Editing a minibinder against a copper-binding protein from Veronia

Target sequence: MINYVPFRFLASAVLLMLSTASMARGSVGVPVGESVPARDVNVSLSDTLEMKFSEKLSVKSGEAINFIVTNKGRIRHEFFIGDKAEQIKHRKKIRSLRGEENASAIKFENAIFIEPGETKTLKWRFLGAGKVVIFACNIPGHFEAGARFITVIDN

Starting binder: DFDFFDDDDFPYYFNWYYPPGTSFRDRETARFFRRLRRRGPPSQSRFRRLFLSFLRRLERRRRAA

Structure prediction before any mutation:
């Protein structure tokens, strides 16, 4: 007894899988959905540009962390996750939009914008043991003035 | 402190990333960068000091409003 899979169904399934895989990939990890188990880490952003984590942040390859990000300041901030090349590319993108308001309208897989008094979440699975990961605000001037935290993804 | 910028390279980074004619929608930010450039491209420490002072002034204005 021989079963056929129609060519149209096979081709559609392949295209769908390739599309979803392409959209999710990042060099230091990927965003993950609400159902993925993860430890919570609270992040406080302020107008002093210091990022405060609720723990001494240590991240391992394969680990998912749910970042709960609160802006305690009166100025809009960003929480970005990426490597050095991604960080530079993202900062150029933000600058090219000629204002923070245009950047807030664009959805990024690895960044959130947090208005004064807001709390937003980003659940991230780290990948790439030994790679440097950067947490940053890329609003013009903020990164340069110290709105960054840099660490290495552990084994 | 692990530093992202080479101390000697920051003025060149600043000119590369914020070249003359860079526009900002936010008027306060545009004025800050315009005034900053009048003395040439900054060191990293000078930029940080001046920018944090600018943010404190901006925060005070929004608190008062």
């Amino acid at each position: 007894m021989i079963n056929y899979v129609p060519f149209r169904f096979l081709a559609s399934a392949v295209l769908l899988m390739l599309s979803t895989a392409s959209m999710a990939r990042g060099s230091v990890g990927v965003p993950v959905g609400e159902s993925v188990p993860a430890r919570d880490v609270n992040v406080s952003l302020s107008d002093t540009l210091e990022m405060k984590f609720s723990e001494k942040l240590s991240v391992k390859s394969g680990e998912a962390i749910n970042f709960i990000v609160t802006n305690k300041g009166r100025i809009r901030h960003e929480f970005f996750i990426g490597d050095k090349a991604e960080q530079i590319k993202h900062r150029k993108k933000i600058r090219s939009l000629r204002g923070e308001e245009n950047a807030s309208a664009i959805k990024f897989e690895n960044a959130i914008f947090i208005e004064p008094g807001e709390t937003k979440t980003l659940k991230w699975r780290f990948l790439g043991a030994g790679k440097v990961v950067i947490f940053a605000c890329n609003i013009p001037g903020h990164f340069e003035a110290g709105a960054r935290f840099i660490t290495v993804i552990d084994n | 402190d692990f530093d992202f910028f080479d101390d000697d390279d920051f003025p060149y980074y600043f000119n590369w990333y914020y070249p003359p004619g860079t526009s900002f929608r936010d008027r306060e930010t545009a004025r800050f960068f315009r005034r900053l450039r009048r003395r040439g491209p900054p060191s990293q420490s000078r930029f940080r000091r001046l920018f944090l002072s600018f943010l404190r002034r901006l925060e005070r204005r929004r608190r008062a409003a």

All structures and binding effects here are computed, not measured, and may be mistaken.

Problem: The starting binder is the first reference, and edits always name binder residues. F2Y alters a loop residue resting on target I150; F33Q alters a helix 2 residue grazing target G141. Is this variant predicted to bind more tightly or more loosely?

Solution: More loosely. The binder shifts, Y2 only brushes target K84, and Q33 has no lasting contact. Binder F4 leaves target K84, I134 and I150, so lost nonpolar packing may contribute.

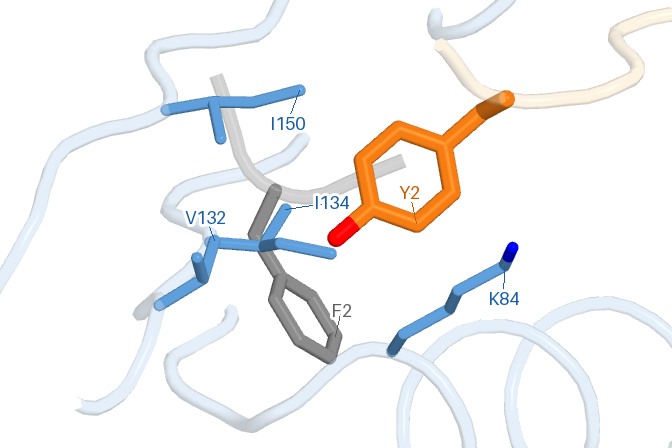
F2Y near target K84, V132, I134 and I150, with the old binder overlaid on the new pose (old side chain gray, new orange, target blue). Only one of the repeated predictions is pictured each time, with dashes for its possible hydrogen bonds; a bond that most other predictions lack is treated as absent in the text.

Problem: Binder S23, in a loop, hydrogen-bonds to target R98, and L52 in helix 3 lies against target L49. Judge S23T with L52K: does predicted binding drop?

Solution: Yes, sharply. The binder docks differently and both contacts vanish. Charged lysine probably suits a leucine partner poorly, though threonine's extra methyl could also interfere.

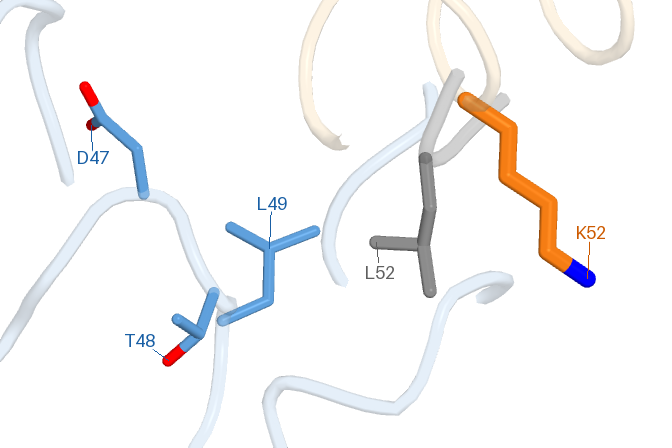
L52K beside target D47, T48 and L49.

Problem: In binder helix 1, F14 has no regular partner, while Y17 lies against target R91, K92 and R95 and hydrogen-bonds to each. Do F14Y and Y17A improve predicted binding?

Solution: Yes, it rises, and this variant becomes the reference. Y14 stays off the target, and A17 keeps only its backbone's hydrogen bond to target R95. The ring at 17 seems dispensable, but the contacts do not explain the gain.

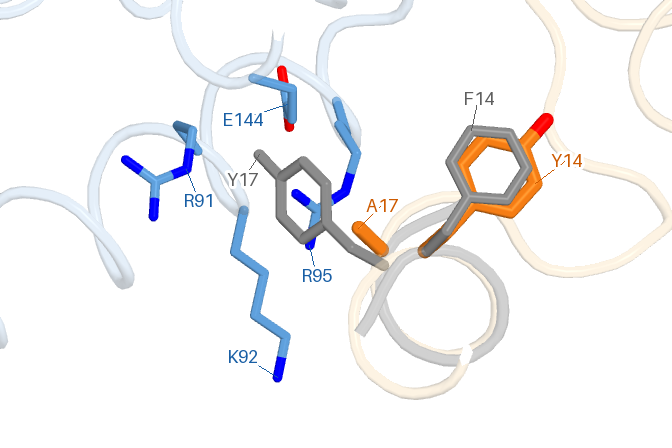
Y17A and F14Y with target R91, K92, R95 and E144.

Problem: Binder loop residue Y18 touches target R95, P140 and E144, hydrogen-bonding to E144 and the G141 backbone. Binder R63, in helix 3, leans on target R74. What consequence do Y18L and R63K have for predicted binding?

Solution: It becomes much weaker. The binder moves, L18 loses its hold, and K63 sits near the like charge of target R74. Leucine lacks tyrosine's ring and hydroxyl, a plausible cause.

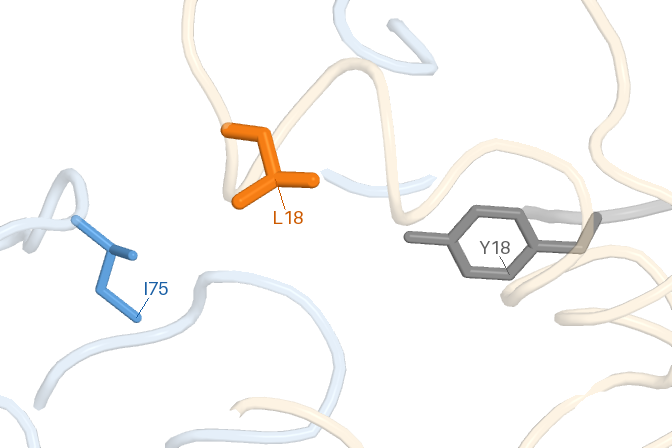
Y18L and target I75, with the old binder overlaid on the new pose.

Problem: In binder helix 3, Q44 hydrogen-bonds to the backbone of target E144, while R48 touches target A145 and bonds to its backbone. Are Q44N and R48A a good or bad idea for predicted binding?

Solution: Bad; it falls steeply, and no reliable placement emerges. Shorter side chains may fail to reach these backbone groups.

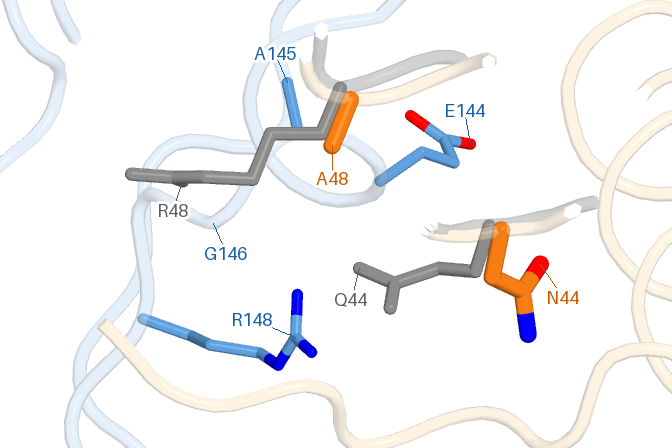
R48A and Q44N, overlaid on the earlier pose, with target E144, A145, G146 and R148.

Problem: R48Q changes that same partner of target A145. R62K changes a helix 3 residue that touches target R74 and bonds to its backbone. Is the variant predicted to be tighter or looser than the reference?

Solution: Far looser. In a displaced binder, Q48 merely grazes target E144 and K62 target K72, while binder Q44 loses its hydrogen bond. Arginine's long, forked donor group may matter at either position.

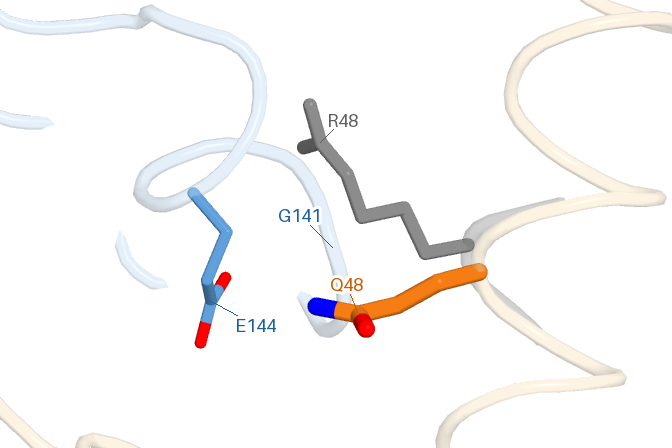
R48Q near target G141 and E144, with the old binder overlaid on the new pose.

Problem: Binder Y18 hydrogen-bonds to target G141 and E144, and E59 in helix 3 forms a salt bridge with target R74. Judge Y18N with E59Y: does modelled binding fall?

Solution: Yes, it falls. The binder repositions, N18 only skims target R98, and Y59 touches target R74 without the charge pairing. Neither leucine nor asparagine preserves the contacts of binder Y18, suggesting that ring and hydroxyl work together.

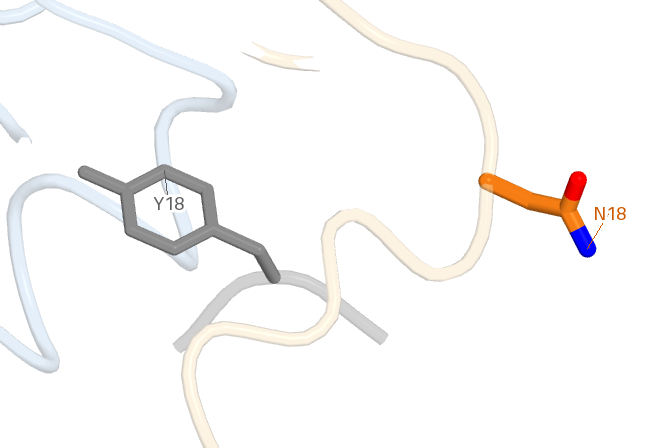
Y18N, with the old binder overlaid on the new pose and no target residue close enough to draw.

Problem: In the binder's opening loop, F2 rests on target I150 and D3 forms a salt bridge with target R148. Do F2M and D3E make predicted binding better?

Solution: No, worse. The binder adopts another orientation, with M2 unengaged and E3 grazing target R95. Flexible methionine may hold this strand less well than a flat ring, though the edits cannot be separated.

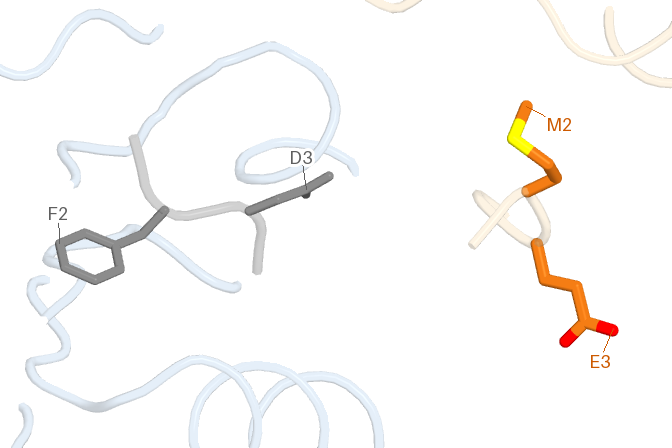
D3E and F2M, with the old binder overlaid on the new pose and no target residue close enough to draw.

Problem: Binder F51, in helix 3, covers target G141, H142 and A145, and binder R62 bonds to the backbone of target R74. How do F51Y and R62E affect predicted binding?

Solution: It becomes much weaker. Y51 keeps its neighbors and adds target L49 and a hydrogen bond to the P140 backbone, but E62 disengages and the binder shifts. Glutamate cannot donate hydrogen bonds as arginine does, making R62E the likelier cause.

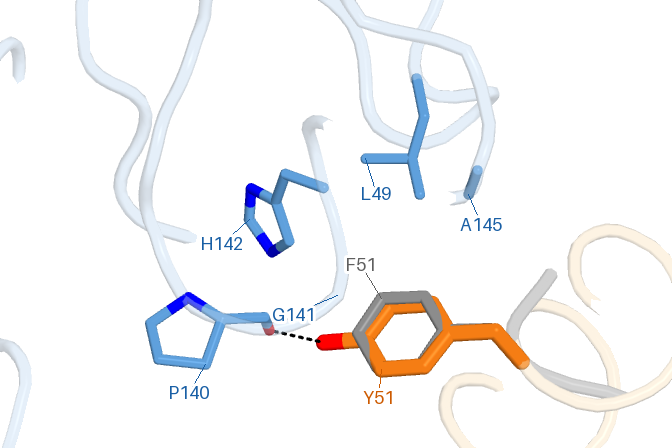
F51Y among target L49, P140, G141, H142 and A145.

Problem: Binder loop residue R25 forms a salt bridge with target E101 and pairs backbones with target R98; binder R63 touches target R74. Are R25E and R63A good or bad for expected binding?

Solution: Bad; it drops. The binder moves, leaving E25 at the fringe of target R74, I75 and R76, while A63 still touches R74. The reversed charge probably repels target E101.

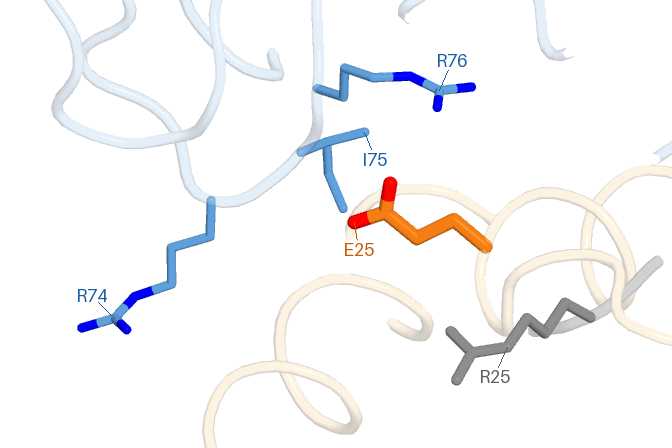
R25E near target R74, I75 and R76, with the old binder overlaid on the new pose.

Problem: Binder D3 and E59 form salt bridges with target R148 and R74, respectively. With D3Q and E59A, is predicted binding tighter or looser?

Solution: Tighter, so both edits join the reference. Q3 has no persistent contact and A59 skims target D47, R74 and I75. The backbone of binder F24 gains a hydrogen bond to target R98, while binder R62 loses its bond to target R74. Exposed salt bridges often contribute little because water competes for the charges, but the gain's source is unclear.

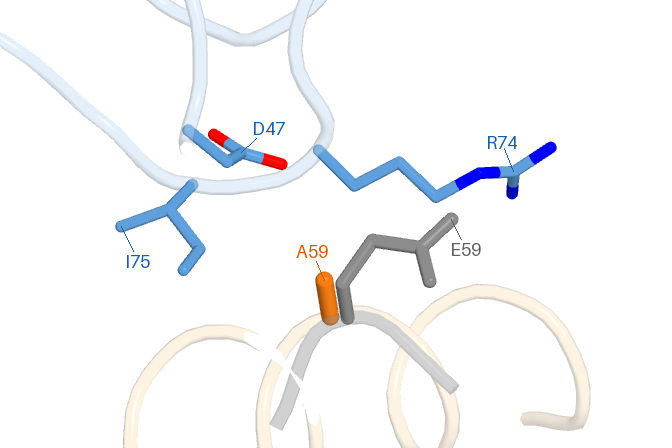
E59A beside target D47, R74 and I75.

Problem: Binder Y13, in helix 1, hydrogen-bonds to target R91 and E144. Binder R25 holds target R98, E101 and now N102. Judge Y13Q with R25Q: does computed binding decline?

Solution: Yes, it declines. The binder shifts, Q13 loses contact, and Q25 moves to target I139 and the R76 backbone. Glutamine offers neither tyrosine's ring nor arginine's charge, and either loss could matter.

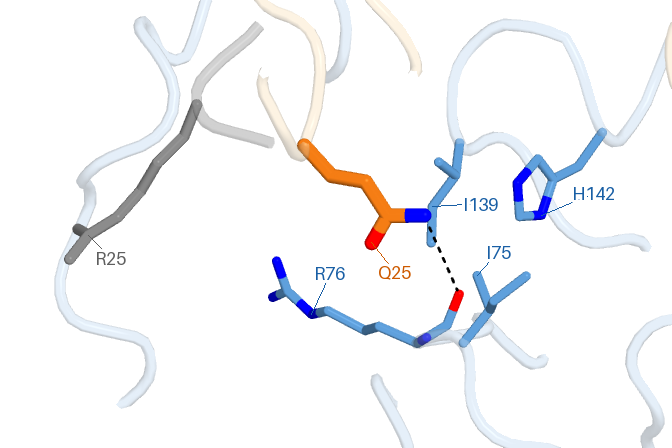
R25Q near target I75, R76, I139 and H142, with the old binder overlaid on the new pose.

Problem: Binder loop residue F4 nestles among target K84, F143, R148 and I150, and binder R63 lies against the like-charged target R74. Do F4D and R63A strengthen predicted binding?

Solution: No, it stays about the same, and the reference is kept. D4 forms a salt bridge with target R148, and A63 hardly reaches target R74. The new charge pair and relieved repulsion may offset the lost packing.

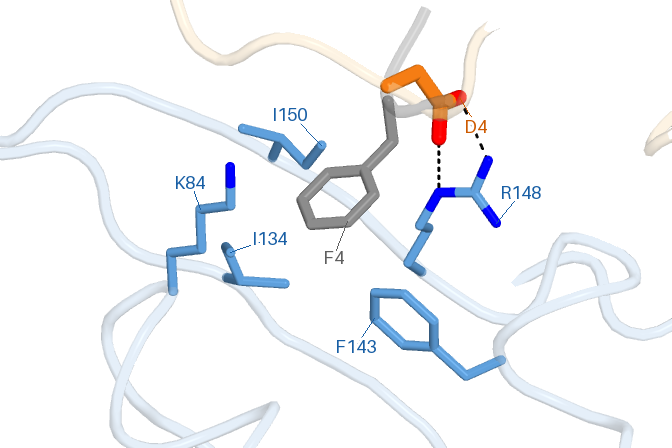
F4D with target K84, I134, F143, R148 and I150.

Problem: Binder Q3 has no regular partner, whereas R25 engages target R98, E101 and N102. What follows for modelled binding from Q3D and R25Q?

Solution: It weakens. D3 does not recover its salt bridge, Q25 settles against target I139, and binder S23 and F24 lose their hydrogen bonds to target R98. Arginine at 25 may anchor this whole loop, although undoing D3Q could also cost something.

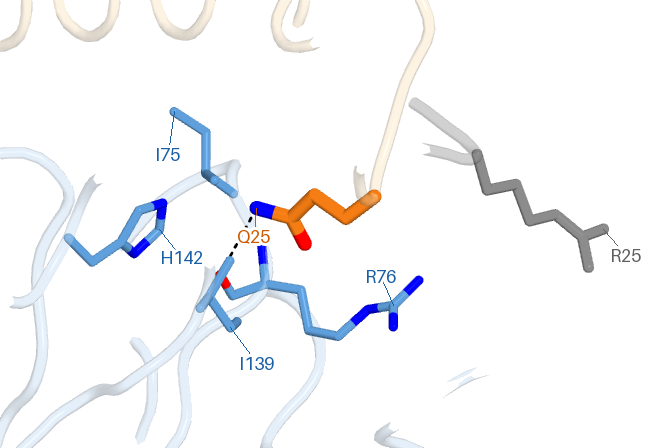
R25Q beside target I75, R76, I139 and H142, with the old binder overlaid on the new pose.

Problem: Binder F4 touches target K84, F143, R148 and I150, while binder R62 now only grazes target R74, I75 and R76. Are F4D and R62L a good or bad idea for predicted binding?

Solution: Bad; it plunges, and the complex cannot be placed with confidence. F4D was tolerated alongside R63A, so suspicion falls on R62L or the combination. The faint contacts of binder R62 do not explain so large a loss.

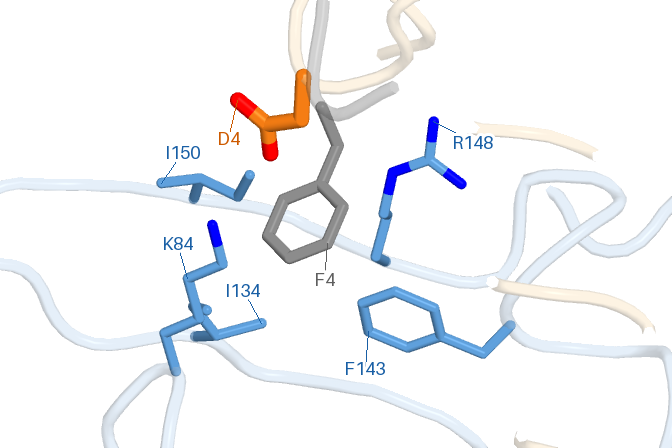
F4D, overlaid on the earlier pose, with target K84, I134, F143, R148 and I150.

Problem: Binder loop residue F5 lies on target F143 and E144, and binder R25 pairs with target E101. Is the F5L, R25M variant expected to bind more tightly or more loosely?

Solution: More loosely. The binder slides, L5 loses contact, and M25 rests on target P140. Methionine is long but uncharged, which again points to the salt bridge; the missing ring at 5 may also count.

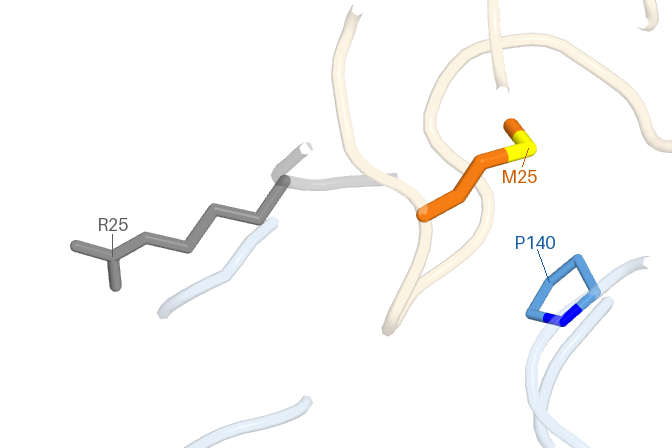
R25M near target P140, with the old binder overlaid on the new pose.

Problem: Binder Y13 links target R91 and E144, and binder R63 touches target R74. Judge Y13Q with R63A: does predicted binding drop?

Solution: Yes, greatly. The binder shifts, Q13 disengages, and A63 just brushes target R74. Since R63A was tolerated with F4D and both Y13Q variants lose ground, tyrosine's reach and ring probably matter here.

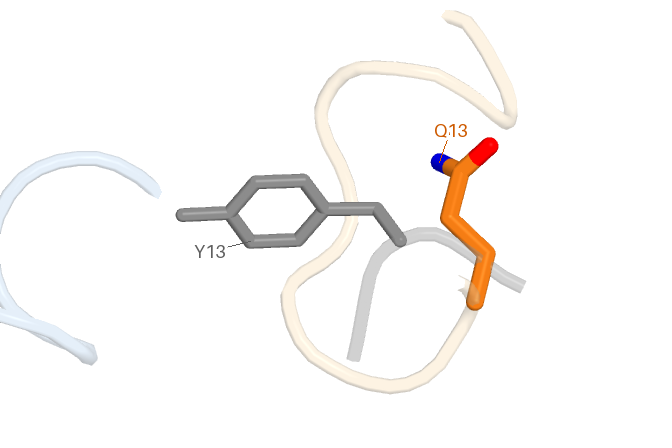
Y13Q, with the old binder overlaid on the new pose and no target residue close enough to draw.

Problem: Binder F2 rests on target I150, and L55 in helix 3 fits against target L49 and I75. Do F2L and L55Q raise computed binding?

Solution: No, it is far worse. L2 touches target V132, I150 and T151. Q55 keeps target I75 and hydrogen-bonds to H142 and the D47 backbone, but loses L49. The new bonds may not repay the cost of burying a polar amide in a greasy patch, though F2L could share responsibility.

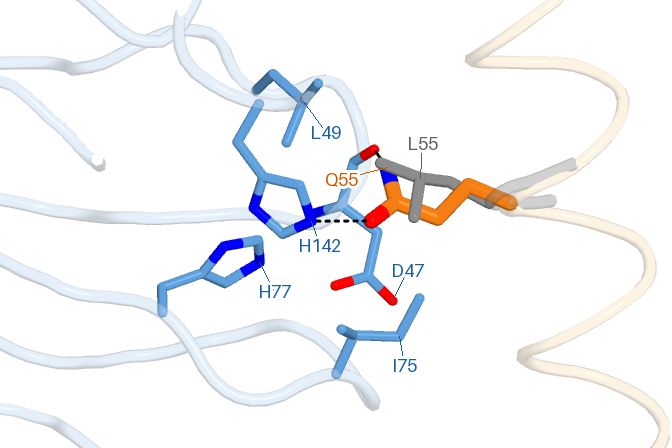
L55Q among target D47, L49, I75, H77 and H142.

Problem: Binder F5 covers target F143 and E144. Binder loop residue F24 lies on target P140, its backbone bonded to target R98. What do F5N and F24L do to predicted binding?

Solution: It becomes much weaker. The binder moves and neither new residue keeps a partner. Aromatic rings stack well on phenylalanine and proline, which may explain why these smaller side chains fall short.

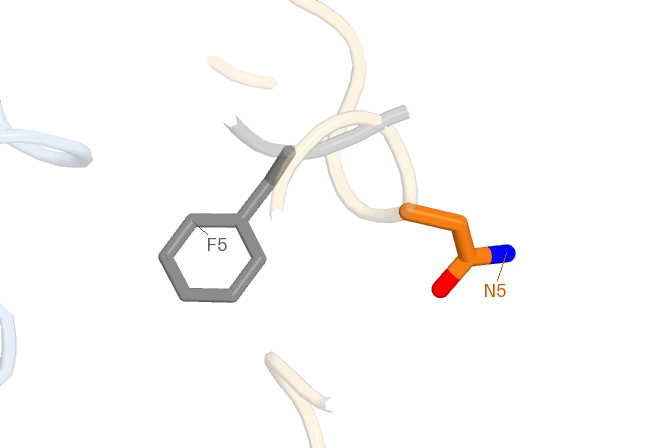
F5N, with the old binder overlaid on the new pose and no target residue close enough to draw.

The best design carries D3Q, F14Y, Y17A and E59A. It is predicted to bind far better than the start, with a confidently modelled interface.

Final binder: DFQFFDDDDFPYYYNWAYPPGTSFRDRETARFFRRLRRRGPPSQSRFRRLFLSFLRRLARRRRAA

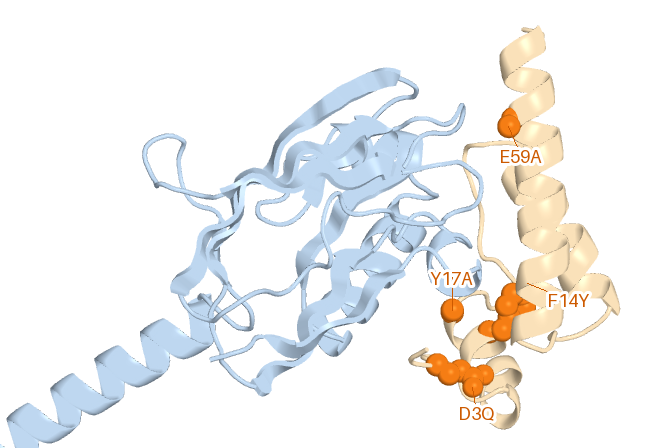
The final complex, with the target pale blue, the binder pale orange and side chains changed from the start as orange spheres.

Because edits came in pairs, each position's role remains an inference. The predictions favor a binder that surrounds the target stretch from P140 to A145 with aromatic rings: F5, F10, F24, F33, F47 and F51, plus Y13 and Y18, whose hydroxyls can bond to target E144. Binder Q44 and R48 supply long donors for the backbone of that stretch. To either side, the predictions favor binder R25 opposite target E101, leucines at binder 52, 55 and 58 against target L49 and I75, and binder F2 on target I150. Binder R62 seems worth keeping despite its slight contact.

Alanine serves at binder 17 and 59, position 3 needs no charge, and positions 4 and 63 can tolerate change. The predictions argue against trimming the tyrosines at binder 13 and 18, removing the charge at 25, shortening the donors at 44 and 48, or facing target L49 with polar side chains.